Engineer: The target is an antitoxin Xre/MbcA/ParS-like toxin-binding domain-containing protein from Acidobacteriota, possibly just one domain of it. The binder is a 117-residue nanobody, numbered sequentially rather than by an antibody scheme.

Target sequence: MAQATVVHKIAPEKTRRPAIHRGAEDTVSKKKATHLFAAVAQGSPIPAGRLRAEIIPDSSWKRSGATLSPSASQSALRLQRVLTLAEAVWGEKEPAVNWLNTPHPELRGATPYSLLKTESGGRAVEDLLIALEHGFAV

Starting nanobody: QVQLVESGGGLVQAGDSLRLSCAASGRTSGLVTMGWFRQAPGKERERVASIKVKSGRTDYADSVKGRFTISRDNAKRTLYLQMNTLKPEDTAVYYCAAFDANLRTYWGQGTQVTVSS

This is the structural model for those sequences.
């Protein structure tokens, strides 16, 4: 019992700005998401539609009106965060996108992009980018 | 693989300047960060300075800020450390290091810098 209580007390600062305020204000328009996938496609031989389908299934995309579902919105926001981090690491969009689409040994051979479908996969990619950004910074 | 070879170390007096060089060869296109580390006798290796290969953003240990400058010549694939106003506390073996996109770190053999008072 005490361990769980201590863990709760230790963890409160881990949630920097939790997605809890992601109600209607955190939803993503289909137009904005289309723009994000087009941006990823610029550095990739894979068309934007297939890139989108990997992290937002066709069924969810087709059912969406002007605004994505909450889960699809979370996937789009993860992509946006990861792109921002990757551009900080690489200094330019093209090499950042290339990295996202290249299999990575620390991800068991998965591409960083493919992991963005889930929150846990996105967290792994963000952790990897943080490690890359802060390499040799101590 | 990446190979790193340092040069430019030596014996100098306090207040002097030195410039260290590090020649990088091999598959350097995947490097994310390069840096200089140093290890004094009886101490742990510490980061001195780092530079992001693409953006050029730099970071320095507090002990060397304002005195040391890290830079890189992209065309020659050479990393530099300009060390000004050297102090006896700067005496150490200086290592070039490179960090790649797969989180692998490559080290040079080191070059000795000795600063006498």
């Amino acid at each position: 019992m005490a361990q769980a209580t201590v863990v709760h007390k230790i963890a409160p600062e881990k949630t920097r700005r939790p997605a809890i305020h992601r109600g209607a204000e955190d939803t993503v328009s289909k137009k904005k998401a289309t723009h994000l996938f087009a941006a990823v496609a610029q550095g990739s031989p894979i068309p934007a539609g297939r890139l989108r389908a990997e992290i937002i299934p066709d069924s969810s995309w087709k059912r969406s009106g002007a605004t994505l579902s909450p889960s699809a919105s979370q996937s789009a926001l993860r992509l946006q965060r990861v792109l921002t981090l990757a551009e900080a690491v690489w200094g330019e969009k093209e090499p950042a996108v290339n990295w996202l689409n290249t299999p990575h040994p620390e991800l068991r051979g998965a591409t960083p992009y493919s992991l963005l479908k889930t929150e846990s996969g996105g967290r792994a990619v963000e952790d990897l980018l943080i490690a890359l950004e802060h390499g040799f910074a101590v | 693989q990446v190979q790193l070879v340092e040069s430019g170390g030596g014996l100098v007096q306090a207040g002097d300047s030195l410039r260290l060089s590090c020649a990088a060869s091999g598959r350097t296109s995947g490097l994310v960060t390069m840096g200089w580390f140093r290890q004094a006798p009886g101490k742990e290796r510490e980061r001195v300075a780092s530079i992001k290969v693409k953006s050029g953003r730099t970071d320095y240990a507090d002990s060397v800020k304002g005195r040391f400058t890290i830079s890189r010549d992209n065309a020659k694939r050479t990393l530099y450390l300009q060390m000004n106003t050297l102090k006896p506390e700067d005496t150490a073996v200086y290592y070039c290091a490179a960090f790649d996109a797969n989180l692998r770190t490559y080290w040079g053999q080191g070059t000795q810098v000795t600063v006498s008072s």

Where is the site?

Analyst: It spans helices and loops, around target residues Ala88 to Glu106 and Leu128 to Ala137. Initially, the binder's Thr33, Phe37, Arg47, Ala97, Phe99 and Thr105 gather around target Phe136, while its Lys52 and Arg57 form salt bridges with target Glu133. All structures and outcomes here are computed, with no experimental confirmation.

Engineer: Is a design with Ala97→Ile, Asp100→Met and Ala101→Tyr, all in CDR3, an upgrade or a downgrade?

Analyst: A large predicted downgrade. In the incumbent, our best design so far, Ala97 rests on target Phe136, Asp100 grazes target Leu132, and Ala101 touches target Trp90 and makes a backbone hydrogen bond to target His104. The variant cannot be placed reliably, so crowding from the replaced alanines is only a guess.

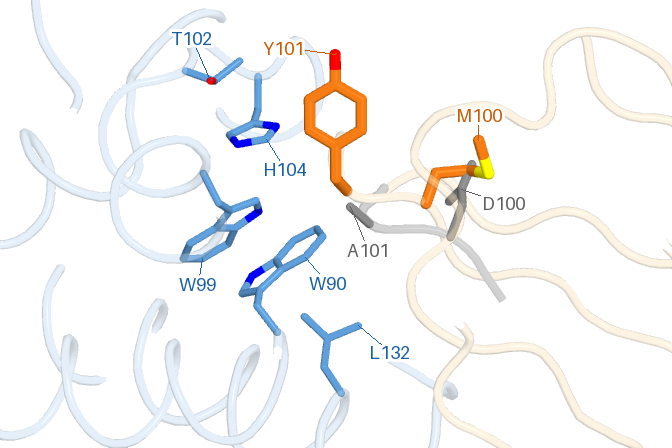
Ala101→Tyr and Asp100→Met near target Trp90, His104 and Leu132, with old side chains gray, new ones orange and target residues blue. The close-ups each come from a single predicted structure, whose polar contacts are dashed; only those that persist from model to model count as bonds in the text.

Engineer: Would Met34→Tyr, Ala98→Val and Leu103→Met bind better or worse than the incumbent?

Analyst: Worse, by prediction. Binder Met34 in CDR1 and Ala98 in CDR3 only brush target Phe136, whereas binder Leu103 lies against target Glu106, Leu128, Ala131 and Leu132. Flexible methionine may suit that largely hydrophobic patch less well, but there is no dependable pose, and any of the three could be responsible.

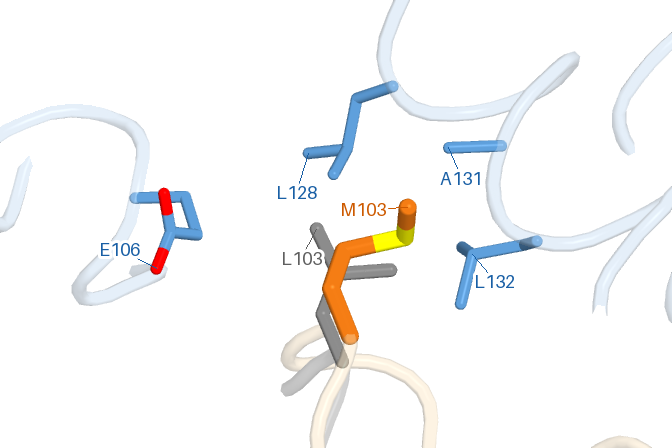
Leu103→Met laid onto the earlier pose, beside target Glu106, Leu128, Ala131 and Leu132.

Engineer: What is the expected outcome of Gly35→Asn, Ala97→Val and Thr105→Asp?

Analyst: Binding is likely much impaired. Binder Ala97 and Thr105 contact target Phe136, and Gly35 of CDR1 just reaches it. The new arrangement is uncertain, though added bulk and a negative charge could make poor surroundings for a nonpolar ring.

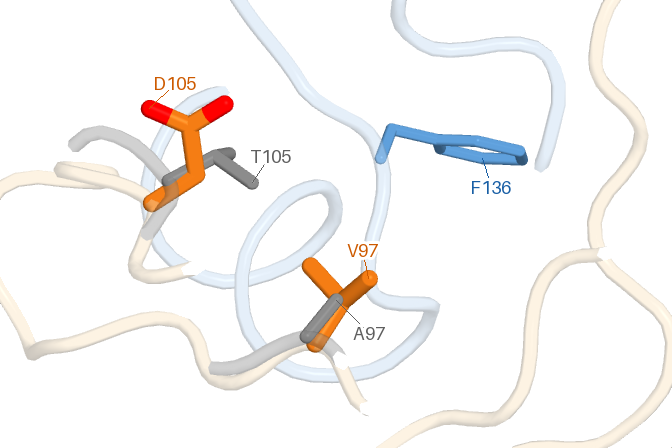
Thr105→Asp and Ala97→Val beside target Phe136.

Engineer: How would Ala101→Val alone change engagement with the target?

Analyst: It leaves predicted engagement about the same, so the incumbent stays. Valine retains the contact with target Trp90 and the backbone hydrogen bond to target His104, suggesting room for a small branched side chain. Elsewhere, binder Arg57 gains a hydrogen bond to the backbone of target Ala88, while binder Arg47 loses its packing against target Ala137.

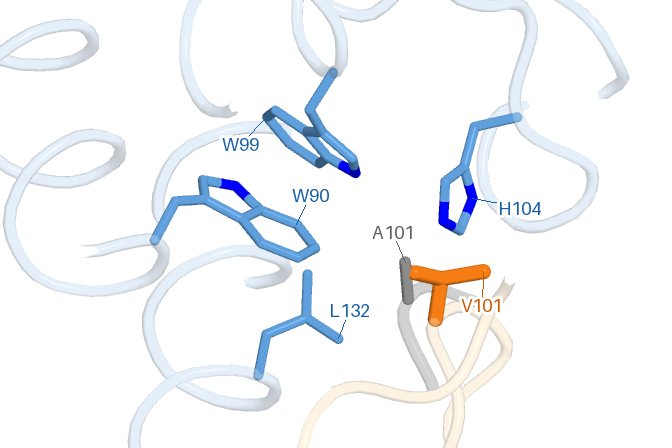
Ala101→Val among target Trp90, Trp99, His104 and Leu132.

Engineer: Do Thr33→Ala, Lys52→Arg and Thr105→Ser improve affinity?

Analyst: No, predicted affinity drops sharply. Both binder threonines lean on target Phe136. Lys52 in CDR2, besides its salt bridge, hydrogen-bonds to the backbone of target Leu132 and Glu133. Trimming the threonines may cost packing, and arginine offers its charge in a different geometry, but no trustworthy pose emerges to check either idea.

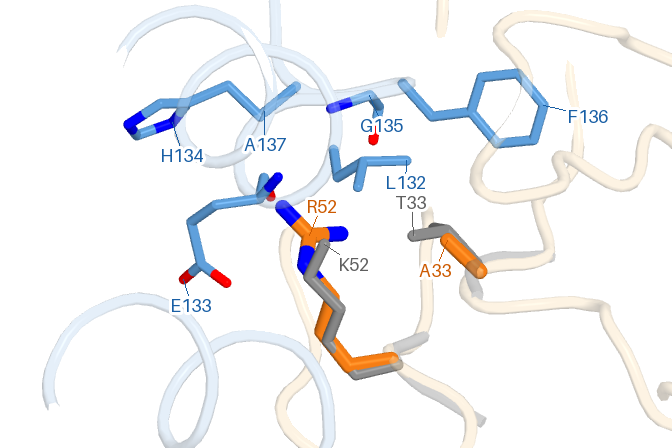
Lys52→Arg and Thr33→Ala laid onto the earlier pose, along target Leu132 to Ala137.

Engineer: After Ser29→Asp, Phe99→Glu and Ala101→Val, does the nanobody bind more or less avidly?

Analyst: More avidly, the prediction suggests, and this becomes the incumbent. Binder Phe99 lies against target Leu132, Gly135 and Phe136; the glutamate replacing it still touches Phe136 and adds a hydrogen bond to that residue's backbone. Binder Val101 keeps the bond to target His104, and CDR1 position 29 has no steady contact before or after.

The pose also shifts. Binder Thr33 gains target Gly135, binder Val32 leaves target Trp90, and binder Arg47 stops packing against target Phe136 and Ala137. A polar partner for the target's loop backbone is a plausible benefit, but the mutations arrive together, so none earns sole credit.

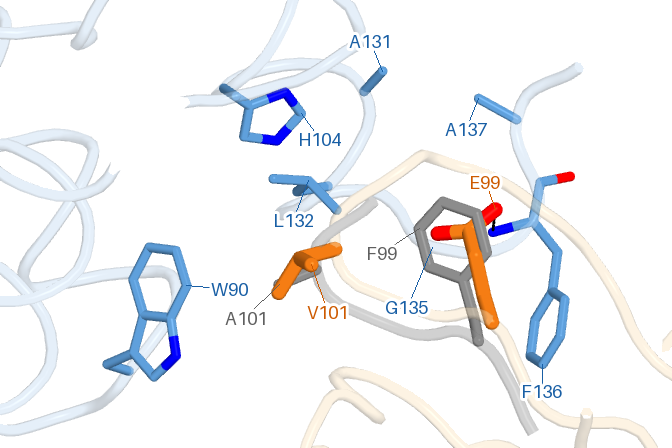
Phe99→Glu and Ala101→Val with target Trp90, His104, Gly135 and Phe136.

Engineer: Is Leu103→Phe an upgrade or a downgrade on that design?

Analyst: A predicted downgrade. Either side chain at this CDR3 position meets target Leu128, Ala131 and Leu132, so the contacts don't explain the loss. Perhaps branched leucine fits this helical surface more closely than a flat, rigid ring.

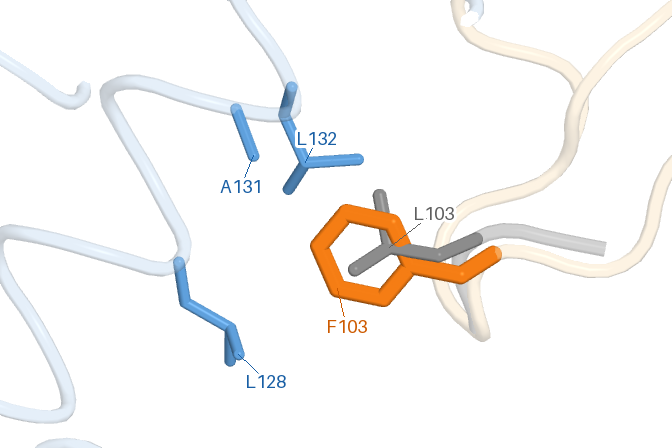
Leu103→Phe against target Leu128, Ala131 and Leu132.

Engineer: Would Lys54→Thr, in CDR2, bind better or worse?

Analyst: Better, as modelled, and the mutation is carried forward. Lysine and threonine both rest against target Trp90, so no new contact accounts for the gain. A short, uncharged side chain may settle beside the indole ring while giving up less freedom of movement.

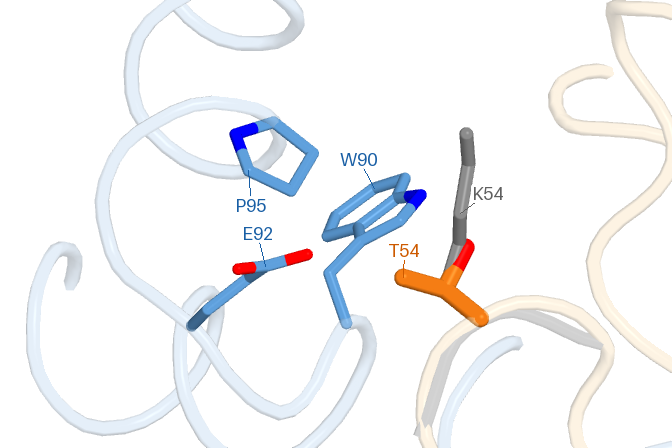
Lys54→Thr near target Trp90, Glu92 and Pro95.

Engineer: Give me the expected outcome of Thr54→Ile, Glu99→Leu and Asn102→Phe.

Analyst: Likely severely impaired relative to the incumbent. Binder Ile54 reaches target Pro95 as well as Trp90, and binder Phe102 extends from target Glu106 to His104 and Leu107. Binder Leu99 picks up target Leu132 but lacks glutamate's hydrogen bond to the backbone of target Phe136, and binder Lys52 stops packing against target Glu133. Those losses may outweigh the broader hydrophobic contact.

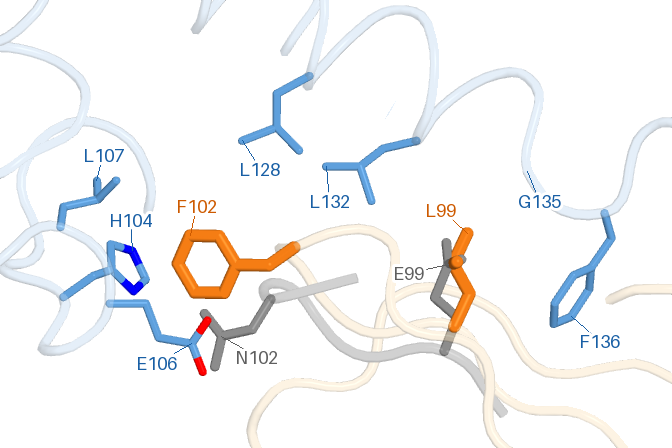
Glu99→Leu and Asn102→Phe with target His104, Glu106, Leu107, Leu132 and Phe136.

Engineer: How would Gly35→Ala change engagement?

Analyst: It weakens predicted engagement. The binder's glycine hardly reaches target Phe136, whereas alanine sits directly against it. An extra contact sounds useful, but the space that glycine leaves may be what lets the ring seat comfortably.

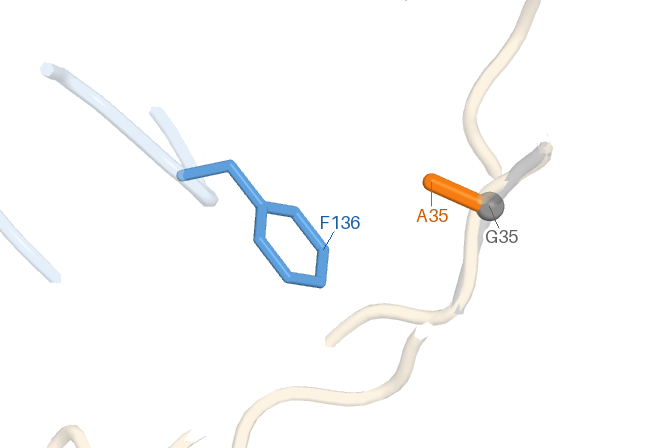
Gly35→Ala beside target Phe136, with the old binder laid onto the new pose.

Engineer: Does Thr33→Ala by itself improve affinity?

Analyst: No, computed affinity falls steeply. Thr33 in CDR1 covers target Gly135 and Phe136, while alanine keeps only Phe136. Binder Val32 and Val101 both gain contact with target Trp90, without making up the difference. Threonine's branched shape seems to matter for fitting against that target loop.

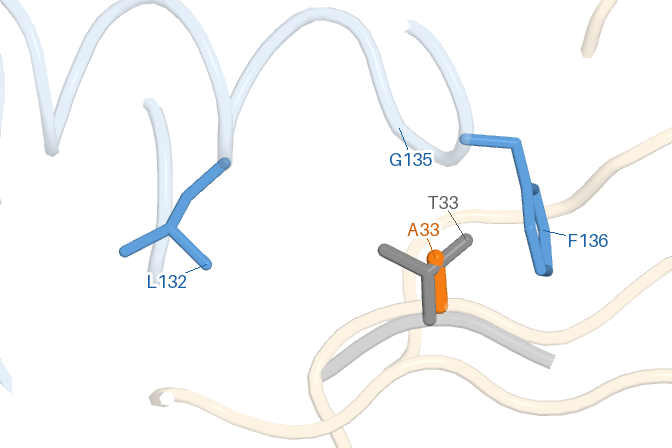
Thr33→Ala next to target Leu132, Gly135 and Phe136.

Engineer: With Ser55→Val, Ala97→Ile and Val101→Tyr, is binding more or less avid?

Analyst: Far less avid, according to the prediction. Position 55 in CDR2 goes from skimming target Trp90 and Gly91 to resting on Gly91. Binder Ile97 still meets target Phe136, and binder Tyr101 meets target Trp99, as the incumbent's valine does. However, binder Leu103 loses target Leu128 and binder Thr105 loses target Phe136, which suggests that the larger residues pry part of CDR3 away.

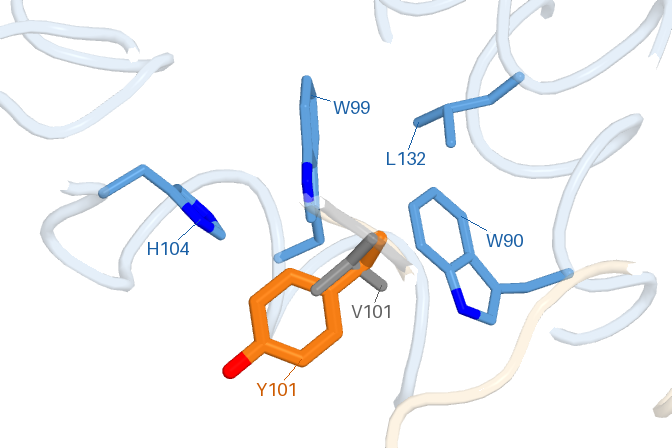
Val101→Tyr near target Trp90, Trp99 and His104, with the old binder laid onto the new pose.

Engineer: Is Glu99→Arg an upgrade or a downgrade?

Analyst: A major predicted downgrade. The binder's glutamate touches target Gly135 and Phe136 and hydrogen-bonds to the Phe136 backbone. Arginine still touches Phe136 but bonds to the Gly135 backbone instead. Glutamate's side chain accepts hydrogen bonds and arginine's donates them, so I infer that this spot prefers an acceptor, though charge and length change too.

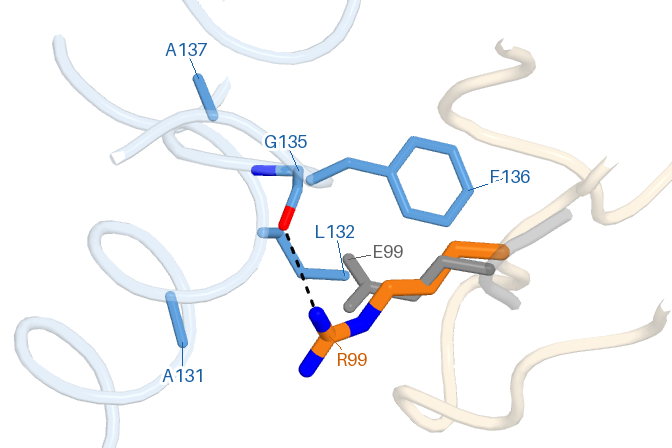
Glu99→Arg with target Gly135, Phe136 and Ala137.

Engineer: Would Thr54→Phe, Glu99→Leu and Val101→Pro bind better or worse than the incumbent?

Analyst: Much worse, as computed. Binder Phe54 adds target Pro95, binder Pro101 adds target Trp90, and binder Leu99 again gains target Leu132 while giving up the backbone bond to target Phe136. Binder Val32 moves from target Leu132 to Trp90, and binder Asn102 gains a hydrogen bond to target His104. Losing the glutamate is a recurring suspect, although proline could also distort CDR3.

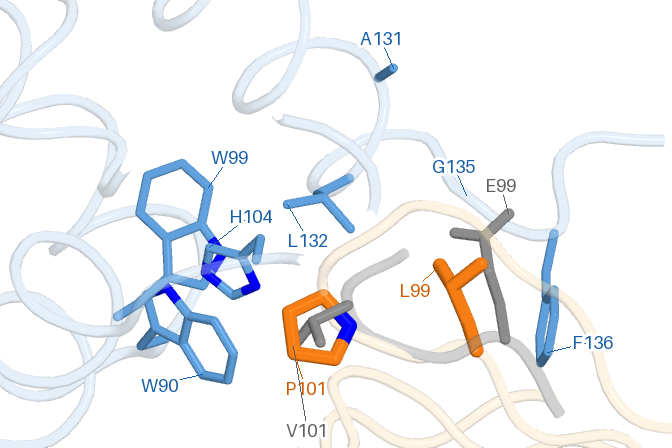
Glu99→Leu and Val101→Pro among target Trp90, Trp99, Leu132 and Phe136.

Engineer: What outcome is expected from Thr33→Tyr?

Analyst: Binding is likely greatly impaired. The binder's threonine fits against target Gly135 and Phe136, and with tyrosine the complex has no reliable arrangement. Since alanine also fares badly, this position appears to have a narrow size tolerance.

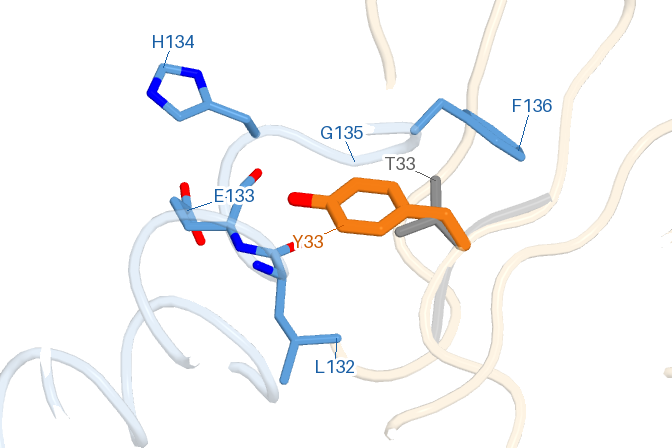
Thr33→Tyr laid onto the earlier pose, along target Leu132 to Phe136.

Engineer: How would Lys52→Arg, Ala98→Asp and Asn102→Ser change engagement?

Analyst: They weaken modelled engagement considerably, and the contacts don't show why. Binder Arg52 keeps the bonds to the backbone of target Leu132 and Glu133 and adds a salt bridge to Glu133 that the incumbent's lysine lacks. Binder Ser102 still touches target Glu106, and binder Tyr106 gains target Ala4. Binder Asp98, like alanine, only grazes target Phe136; its charge might unsettle the base of CDR3, but that is speculation.

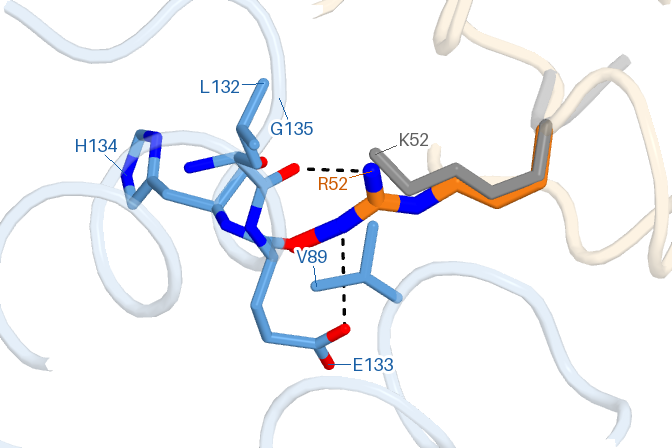
Lys52→Arg near target Val89, Leu132 and Glu133, with the old binder laid onto the new pose.

Engineer: Which design is best overall?

Analyst: The one carrying Ser29→Asp, Lys54→Thr, Phe99→Glu and Ala101→Val. It is predicted to bind far better than the starting nanobody, with moderate confidence in the interface.

Its sequence is: QVQLVESGGGLVQAGDSLRLSCAASGRTDGLVTMGWFRQAPGKERERVASIKVTSGRTDYADSVKGRFTISRDNAKRTLYLQMNTLKPEDTAVYYCAAEDVNLRTYWGQGTQVTVSS

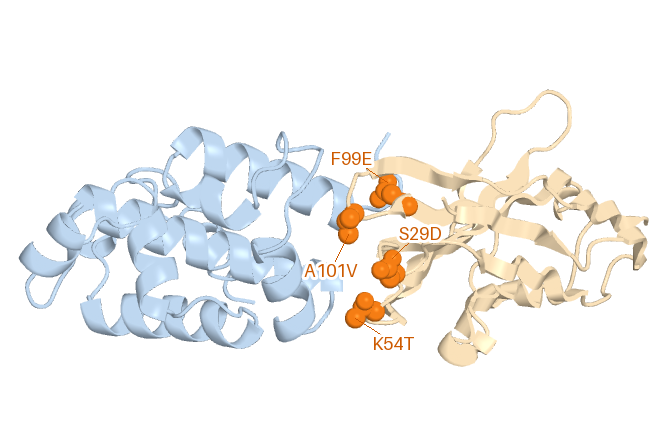
The whole final complex, with the target pale blue, the binder pale orange and side chains that differ from the start as orange spheres.

Engineer: What does this target want from a binder?

Analyst: The predictions favor a close fit around target Phe136, supplied by binder Thr33, Phe37, Ala97, Glu99 and Thr105. Single mutations support threonine at 33, glycine at 35 to leave room, and glutamate over arginine at 99, probably as an acceptor for the target backbone.

Around that core, they favor binder Leu103 on the hydrophobic patch of target Leu128, Ala131 and Leu132, compact binder Thr54 beside target Trp90, and a small nonpolar residue at binder position 101. The binder's positively charged Lys52 and Arg57 engage target Glu133, though neither is varied alone.

They disfavor aromatic rings at binder positions 33 and 103, shrinking Thr33 and, on evidence mostly from combined mutations, replacing Glu99 or enlarging Ala97. Extra hydrophobic contact is a poor guide here, since several designs touch more of the target yet are predicted to bind less well.